# Editing an antibody against lumazine synthase

The antibody in this walk-through covers a patch of 6,7-dimethyl-8-ribityllumazine synthase from Actinomycetota that consists of a valine-rich strand, neighbouring helices and short stretches of loop. Hydrophobic side chains lie among charged ones across this surface.

Target sequence: MSGHTGAIPELPDVDASSVSLGIVVSTWHATICDALLEGALRAAGQLGVTEPVVVRVHGAIEIPVVAQALARKCDAVVALGVVIRGETPHFDYVCDAVTQGLTRVSLDLGTPVANGVLTTNTEQQALARAGLPNSSEDKGAQAAAAALSTALVLRDLAS

Starting antibody Fv: VH: EVQLVESGAEVKKPGSSVKVSCKASGDKFSRYTYSWVRQAPGQGLEWMGGITPIIELTNYAQKFQGRVTITADESTSTAYMELSSLRSEDTAVYYCAREKYYASLKSGSGFFLDVWGQGTTVTVSS VL: QSALTQPASVSGSLGQSVTISCTGSSSLDLEYNAVSWYQQHPGKAPNLMIYDSVRASGVSNRFSGSKSGNTASLTISGLQAEDEADYYCSSFDSSLKIVFGGGTKLTVL

The predicted pose of the binder on its target:
Amino acid sequence: MSGHTGAIPELPDVDASSVSLGIVVSTWHATICDALLEGALRAAGQLGVTEPVVVRVHGAIEIPVVAQALARKCDAVVALGVVIRGETPHFDYVCDAVTQGLTRVSLDLGTPVANGVLTTNTEQQALARAGLPNSSEDKGAQAAAAALSTALVLRDLAS
Amino acid sequence: EVQLVESGAEVKKPGSSVKVSCKASGDKFSRYTYSWVRQAPGQGLEWMGGITPIIELTNYAQKFQGRVTITADESTSTAYMELSSLRSEDTAVYYCAREKYYASLKSGSGFFLDVWGQGTTVTVSS
Amino acid sequence: QSALTQPASVSGSLGQSVTISCTGSSSLDLEYNAVSWYQQHPGKAPNLMIYDSVRASGVSNRFSGSKSGNTASLTISGLQAEDEADYYCSSFDSSLKIVFGGGTKLTVL
Repeated sequence: MSGHTGAIPELPDVDASSVSLGIVVSTWHATICDALLEGALRAAGQLGVTEPVVVRVHGAIEIPVVAQALARKCDAVVALGVVIRGETPHFDYVCDAVTQGLTRVSLDLGTPVANGVLTTNTEQQALARAGLPNSSEDKGAQAAAAALSTALVLRDLAS
Repeated sequence: EVQLVESGAEVKKPGSSVKVSCKASGDKFSRYTYSWVRQAPGQGLEWMGGITPIIELTNYAQKFQGRVTITADESTSTAYMELSSLRSEDTAVYYCAREKYYASLKSGSGFFLDVWGQGTTVTVSS
Repeated sequence: QSALTQPASVSGSLGQSVTISCTGSSSLDLEYNAVSWYQQHPGKAPNLMIYDSVRASGVSNRFSGSKSGNTASLTISGLQAEDEADYYCSSFDSSLKIVFGGGTKLTVL
């Protein structure tokens, strides 16, 4: 089965070497978060960004405030993390806080903030999207490519 | 090609403060995190804290919380570590080092200190 | 004391191989955290040798890093006199703070 070796997303053929990138990544569920970070760093490097700022936080709830700090100083931001269902009310609250927080940061500051925070019912669902060898999706790489591409679109619109 | 150049040796009295500088040459100061690591004579390495200059985010070891202040000046590409209320056991070599993050599909993520200053000797004596 | 435990000393003869261990704790599980290794000669700053299993630029292929469960290992093959130094492992704890092992003095006999 070679499908996952071909599941790595095709990256846009653009040069983002002039774009400053900030990455905020949580630590909880280290295997998944590290895979997301690897994918984001790989995609950024392929697009010309070899020295993004990387900031770690404990968990997903801390991501939006750090993303805000990065969005004030960088041309693009990638948020990486994982939230896996535990107690139902707490899970939904955390997912909403992250999603709404990142959207608000991006729109308030006019800075692309790609949401690479996986929100899933099971660990296996998150593993499937984290860009591991058997994954069907590479969300970290996708988020980095989206953030950088959007920064270039915004730059074009401002010219 | 990146070099970290620290300020010179210092002799201090107990109860005073010391401020060590670390100038990064060669490149993108704001894109990295800078750590301070000390080593008392005959002892091992002890992380004190660090700063990510672009957002002025600091992180301190619990042992030094309240006594250490780490700052950065992007315009001069310089990080600073100030240690207050000095005691004789603060006699050590103080290193600055540049952090880089690493992520792997197999073994997770981490950090490593890829560039080190040559160290600043601080002697605290009465 | 440290969340990372190293033997205080190891020794080996010229040409032998030695392994320096670094074991995590309940507060710092190395299974999920990459480990870096530093060499320090007397009077010198530490020098990065290995991060995870990758050799830093310019480091001899006699040095290798590996990890199994909560224990990371630095293996030095073909021991040479200049390998005599202190070796430190490092990772970060659950509070995102950098931790060093206590250090291992390698003596080349």

Binder residues carry the label VH or VL, and unlabelled residues belong to the target. Numbering runs sequentially along each chain and follows no antibody scheme. The target strand spans V53 to V57, with E51 just before it, D34 to L41 on one helix and A69 to K73 on another.

Each effect rests on a prediction model's assessment of the interface, so structures and outcomes alike are computed, not measured. Every round edits the current lead, initially the starting Fv, and is compared with it.

## Round 1: VH T52A+A103H

VH T52, in CDR-H2, has no consistent contact with the target, while VH A103, in CDR-H3, rests against L37 and E38. The pair is predicted to impair binding severely and is dropped.

The variant cannot be placed reliably on the target. Histidine may be too bulky for the space against the helix, but its effect cannot be separated from that of losing the threonine.

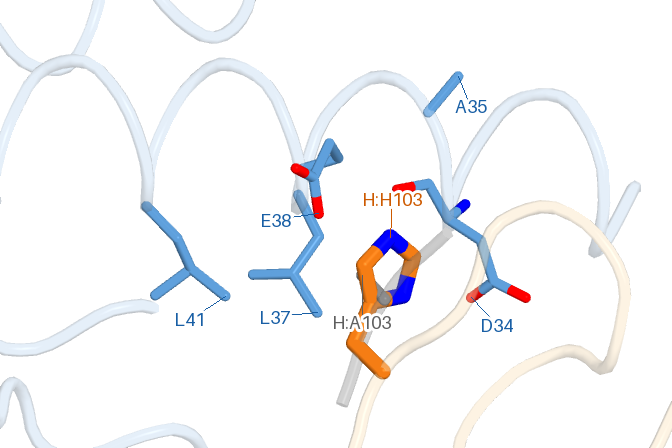
VH A103H beside D34, L37 and E38, with the old side chain in gray, the new one in orange and target residues in blue. Only one of the repeated predictions is pictured each time, with dashes for its possible hydrogen bonds; only those that persist from model to model count as bonds in the text.

## Round 2: VH I55Y+L105R

VH I55, in CDR-H2, lies against V55, A69 and L70, and VH L105, in CDR-H3, touches A35, E38 and L132. This variant is expected to be a much weaker binder, so the current lead stays.

Again, no dependable binding arrangement emerges. Both edits put larger, more polar groups onto mostly hydrophobic patches, and either could be responsible.

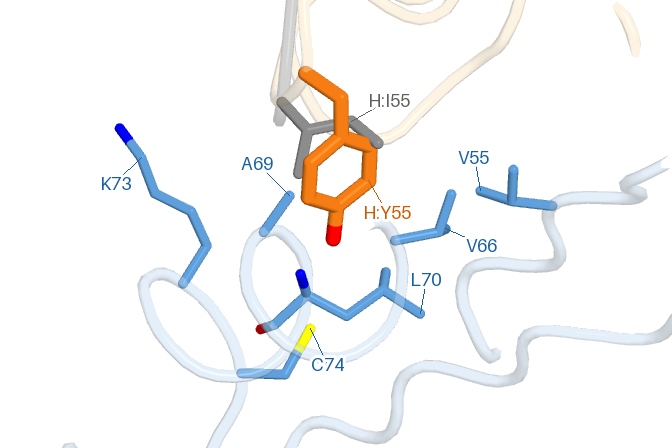
VH I55Y with V55, A69, L70 and K73.

## Round 3: VH R31K

VH R31, in CDR-H1, only grazes S20, E51, P52 and V53. Lysine here is predicted to be deleterious and is not kept.

The variant's placement is uncertain. The charge is conserved and the original contacts are faint, so they do not explain the loss.

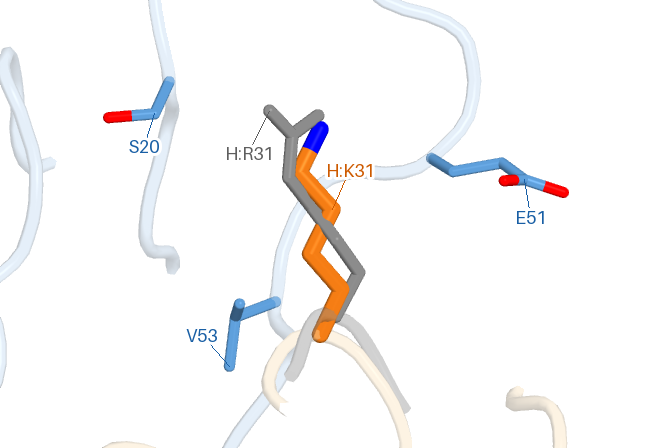
VH R31K near S20, E51 and V53.

## Round 4: VL F92E

VL F92, in CDR-L3, makes only glancing contact with R56 on the strand. The edit is predicted to improve binding and enters the current lead.

VL E92 forms a salt bridge with R56. Giving that positive charge a partner probably outweighs the accompanying loss of a backbone hydrogen bond from VL S94 to H58.

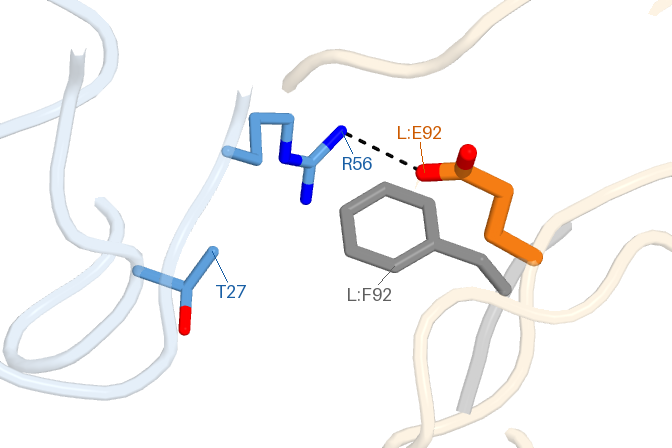
VL F92E with T27 and R56.

## Round 5: VH I55Y+G110M

VH I55 sits on V55, A69 and L70, while VH G110, in CDR-H3, just brushes R56. Together the edits are predicted to impair binding, and neither is retained.

The antibody adopts a different pose. VH Y55 now lies against L41, G45 and P52 and hydrogen bonds to the backbone of G45 and V49, while VH M110 finds no steady partner. New hydrogen bonds do not guarantee a better interface. Both variants carrying this tyrosine fare poorly, suggesting that it fits the original patch badly, though neither tests it alone.

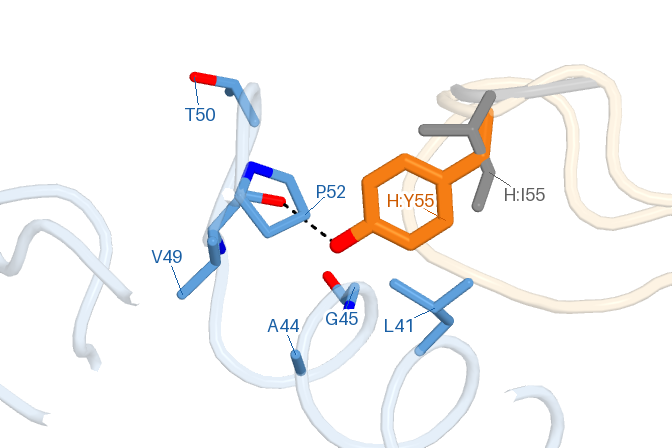
VH I55Y near L41, G45, V49 and P52, with the old binder superimposed on the new pose.

## Round 6: VH R31N + VL L96F

In the current lead, VH R31 leans on V53, and VL L96, in CDR-L3, touches T27 and R56. The result is expected to be a stronger binder, and both edits carry forward.

VH N31 hydrogen bonds to the backbone of E51. VL F96 keeps the leucine's contacts and also reaches V57 and H58. A short amide suits an exposed backbone group, and a ring can cover more surface, so either or both may contribute.

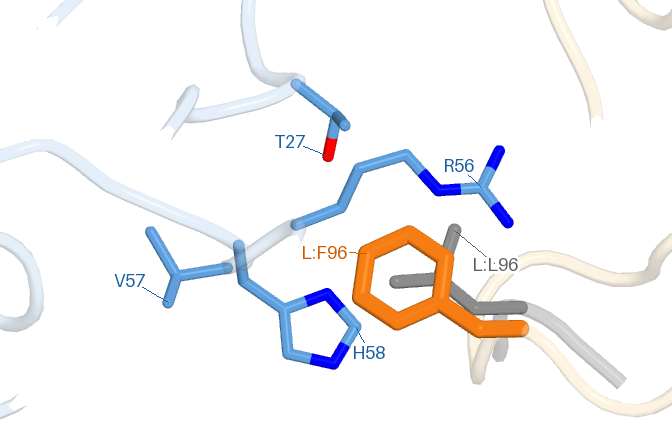
VL L96F with T27, R56, V57 and H58.

## Round 7: VH A103V

VH A103 offers only a methyl group to L37 and E38. Valine is predicted to be beneficial and joins the current lead.

VH V103 retains those contacts and adds D34. It likely fills spare room along the helix, where even acidic residues offer carbon atoms to pack against.

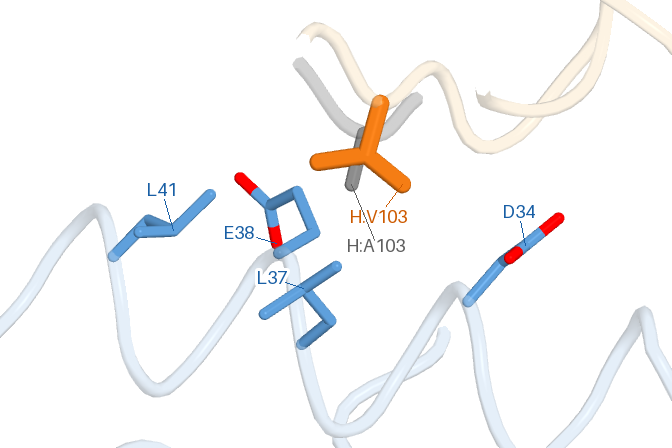
VH A103V with D34, L37, E38 and L41.

## Round 8: VL A34P

VL A34, in CDR-L1, makes no lasting contact with the target. The edit is predicted to be neutral, leaving the current lead unchanged.

Proline does not engage the target either, and the loop apparently tolerates its more restricted backbone.

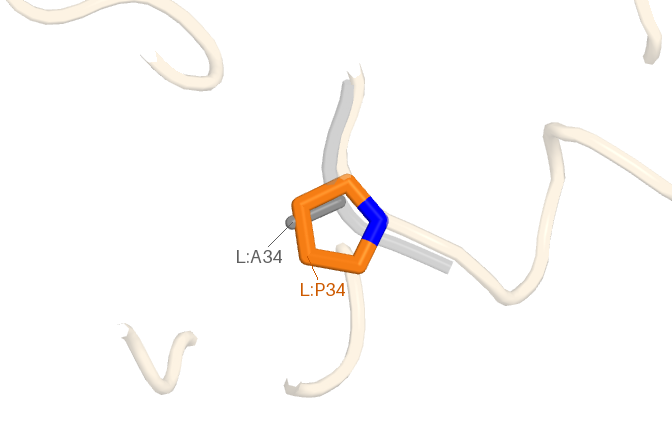
VL A34P, with no target residue near enough to be drawn.

## Round 9: VH I55V+S109Y

VH I55 contacts V55, A69 and L70, and VH S109, in CDR-H3, hydrogen bonds to D34. Binding is predicted to stay about the same, and the pair is not adopted.

VH V55 still meets A69 and L70 but no longer reaches the target's V55. VH Y109 makes a backbone hydrogen bond to D34 and lies against L37 and R56, while VH F111 loses its contact with R56. Gains and losses may cancel, or each edit may matter little.

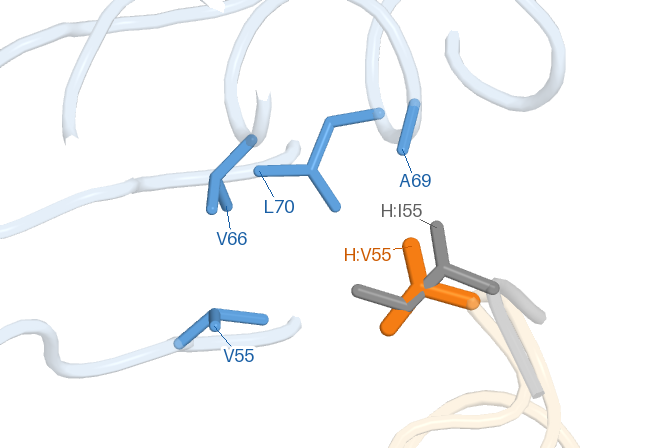
VH I55V with target residues V55, V66, A69 and L70.

## Round 10: VH Y101S

VH Y101, in CDR-H3, rests on V54 of the strand. With serine there, the antibody is expected to be a weaker binder, so the current lead stands.

VH S101 still touches V54, but presumably buries much less of it. Elsewhere, VH S109 gains a backbone hydrogen bond to D34 and VH F111 comes off R56, so a rearranged loop may also play a part.

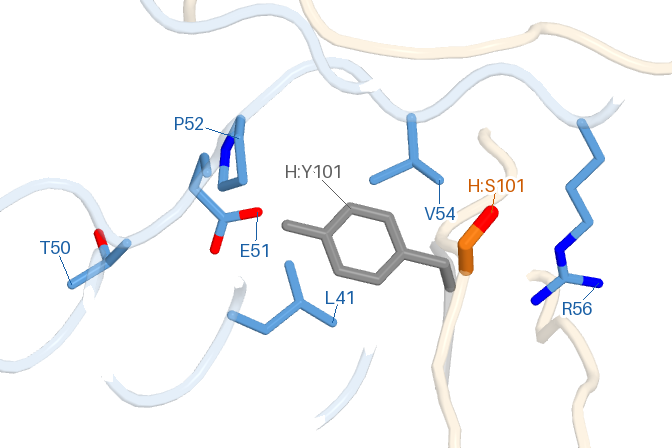
VH Y101S with L41, P52, V54 and R56.

## Round 11: VH N31R + VL F96L

VH N31 bonds to the E51 backbone, and VL F96 covers T27, R56 and V57. Restoring the starting residues is predicted to impair binding, and the reversal is discarded.

VH R31 trades the hydrogen bond for contact with V53, and VL L96 falls short of V57. This agrees with round 6, now with VH V103 present, but still does not separate the two positions.

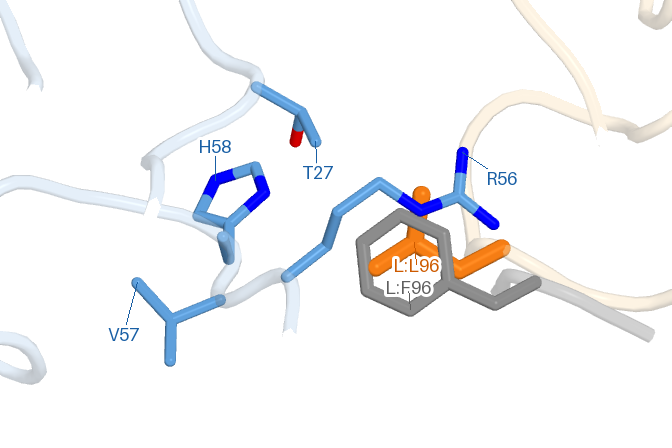
VL F96L with T27, R56, V57 and H58.

## Round 12: VH N31Y+Y32F

These CDR-H1 neighbours both engage E51, VH N31 by bonding to its backbone and VH Y32 by packing against it. The double edit is predicted to be deleterious and is set aside.

VH Y31 touches S20 and V53 but lacks the hydrogen bond, while VH F32 stays against E51. VH I54 also loses a backbone hydrogen bond to K73. The new packing probably fails to repay these polar losses.

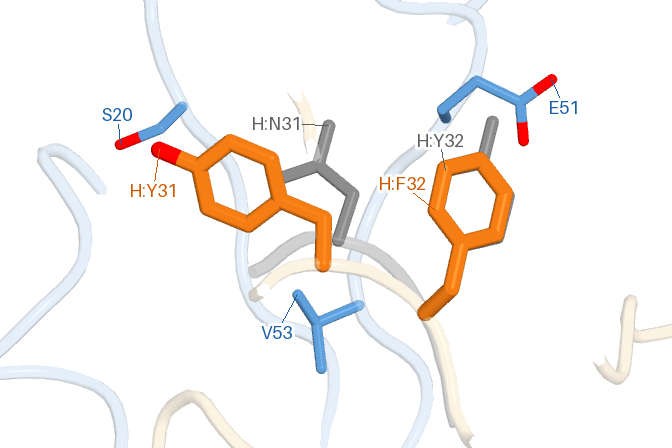
VH N31Y+Y32F with S20, E51 and V53.

## Round 13: VL F96Y

The ring of VL F96 lies across T27, R56 and V57. Adding a hydroxyl is predicted to impair binding, so phenylalanine stays.

VL Y96 touches and hydrogen bonds to T27 but leaves R56 and V57, and VH L105 loses contact with E38. Accommodating the hydroxyl seems to draw the ring away from the strand.

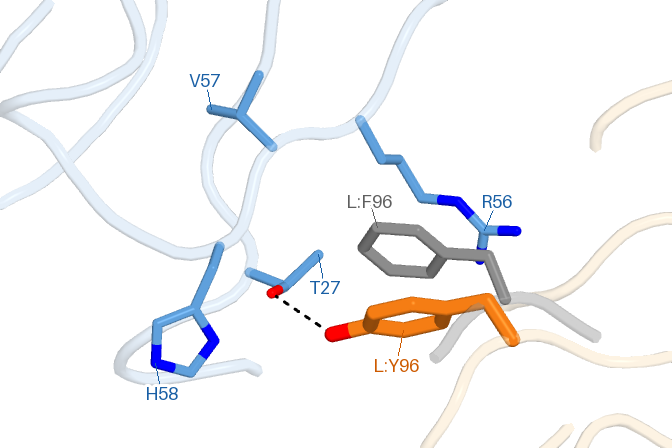
VL F96Y with T27, R56, V57 and H58.

## Round 14: VH T52L+Y101L

VH T52 now skims V53, and VH Y101 sits on V54. The two leucines are predicted to improve binding and enter the current lead.

VH L52 settles onto V53, and VH L101 keeps the contact with V54. VH K28 gains packing against E51, while VH I55 loses the target's V55. Leucines plausibly complement the strand's valines, although neither edit is tested alone.

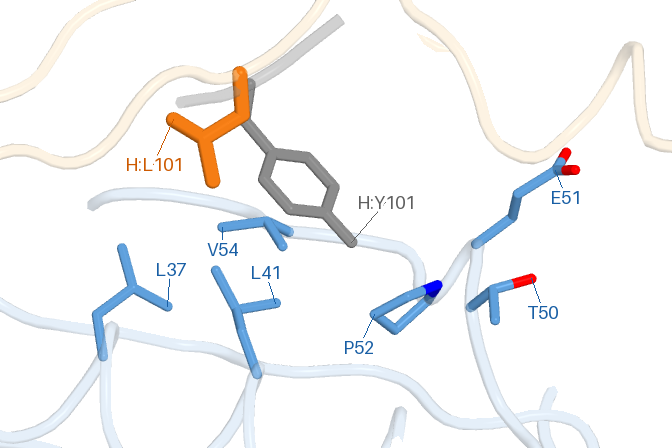
VH Y101L with L37, L41, P52 and V54.

## The final design and what the target wants

The best design of the series carries VH R31N+T52L+Y101L+A103V and VL F92E+L96F. It is expected to be a much stronger binder than the start, and its interface is modelled with confidence.

Final sequence: VH: EVQLVESGAEVKKPGSSVKVSCKASGDKFSNYTYSWVRQAPGQGLEWMGGILPIIELTNYAQKFQGRVTITADESTSTAYMELSSLRSEDTAVYYCAREKLYVSLKSGSGFFLDVWGQGTTVTVSS VL: QSALTQPASVSGSLGQSVTISCTGSSSLDLEYNAVSWYQQHPGKAPNLMIYDSVRASGVSNRFSGSKSGNTASLTISGLQAEDEADYYCSSEDSSFKIVFGGGTKLTVL

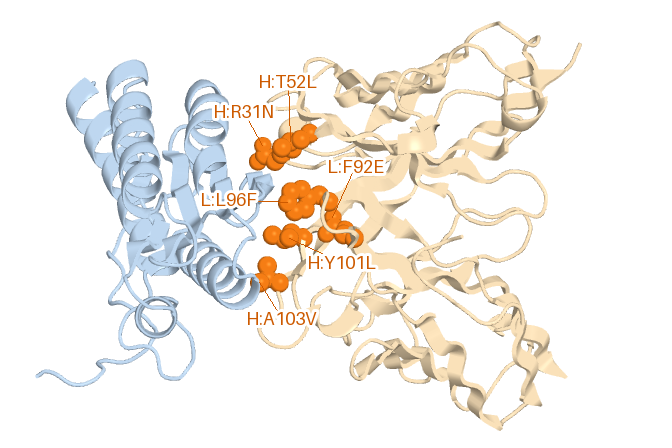
The whole final complex, with the target in pale blue, the binder in pale orange and side chains that differ from the start as orange spheres.

The predictions favor hydrophobic cover along the strand: leucines at VH 52 and VH 101 over V53 and V54, and phenylalanine at VL 96 across T27 and R56 to H58. On the helices they favor compact aliphatic residues, with valine at VH 103 against D34, L37 and E38, and isoleucine, or perhaps valine, at VH 55 against A69 and L70.

They also favor polar groups with specific partners: glutamate at VL 92 for R56, and asparagine at VH 31 for the E51 backbone. The unchanged VH Y32, VH I54 and VH S109 supply hydrogen bonds to E51, K73 and D34, respectively. Among the gains, only VL F92E and VH A103V are isolated, and the others are supported as pairs.

The predictions disfavor lysine at VH 31, serine at VH 101 and tyrosine at VL 96. With less certainty, because the edits come in pairs, they also argue against tyrosine at VH 31 or VH 55, histidine at VH 103 and arginine at VH 105. On this surface, they favor keeping close hydrophobic packing over trading it for an extra hydrogen bond.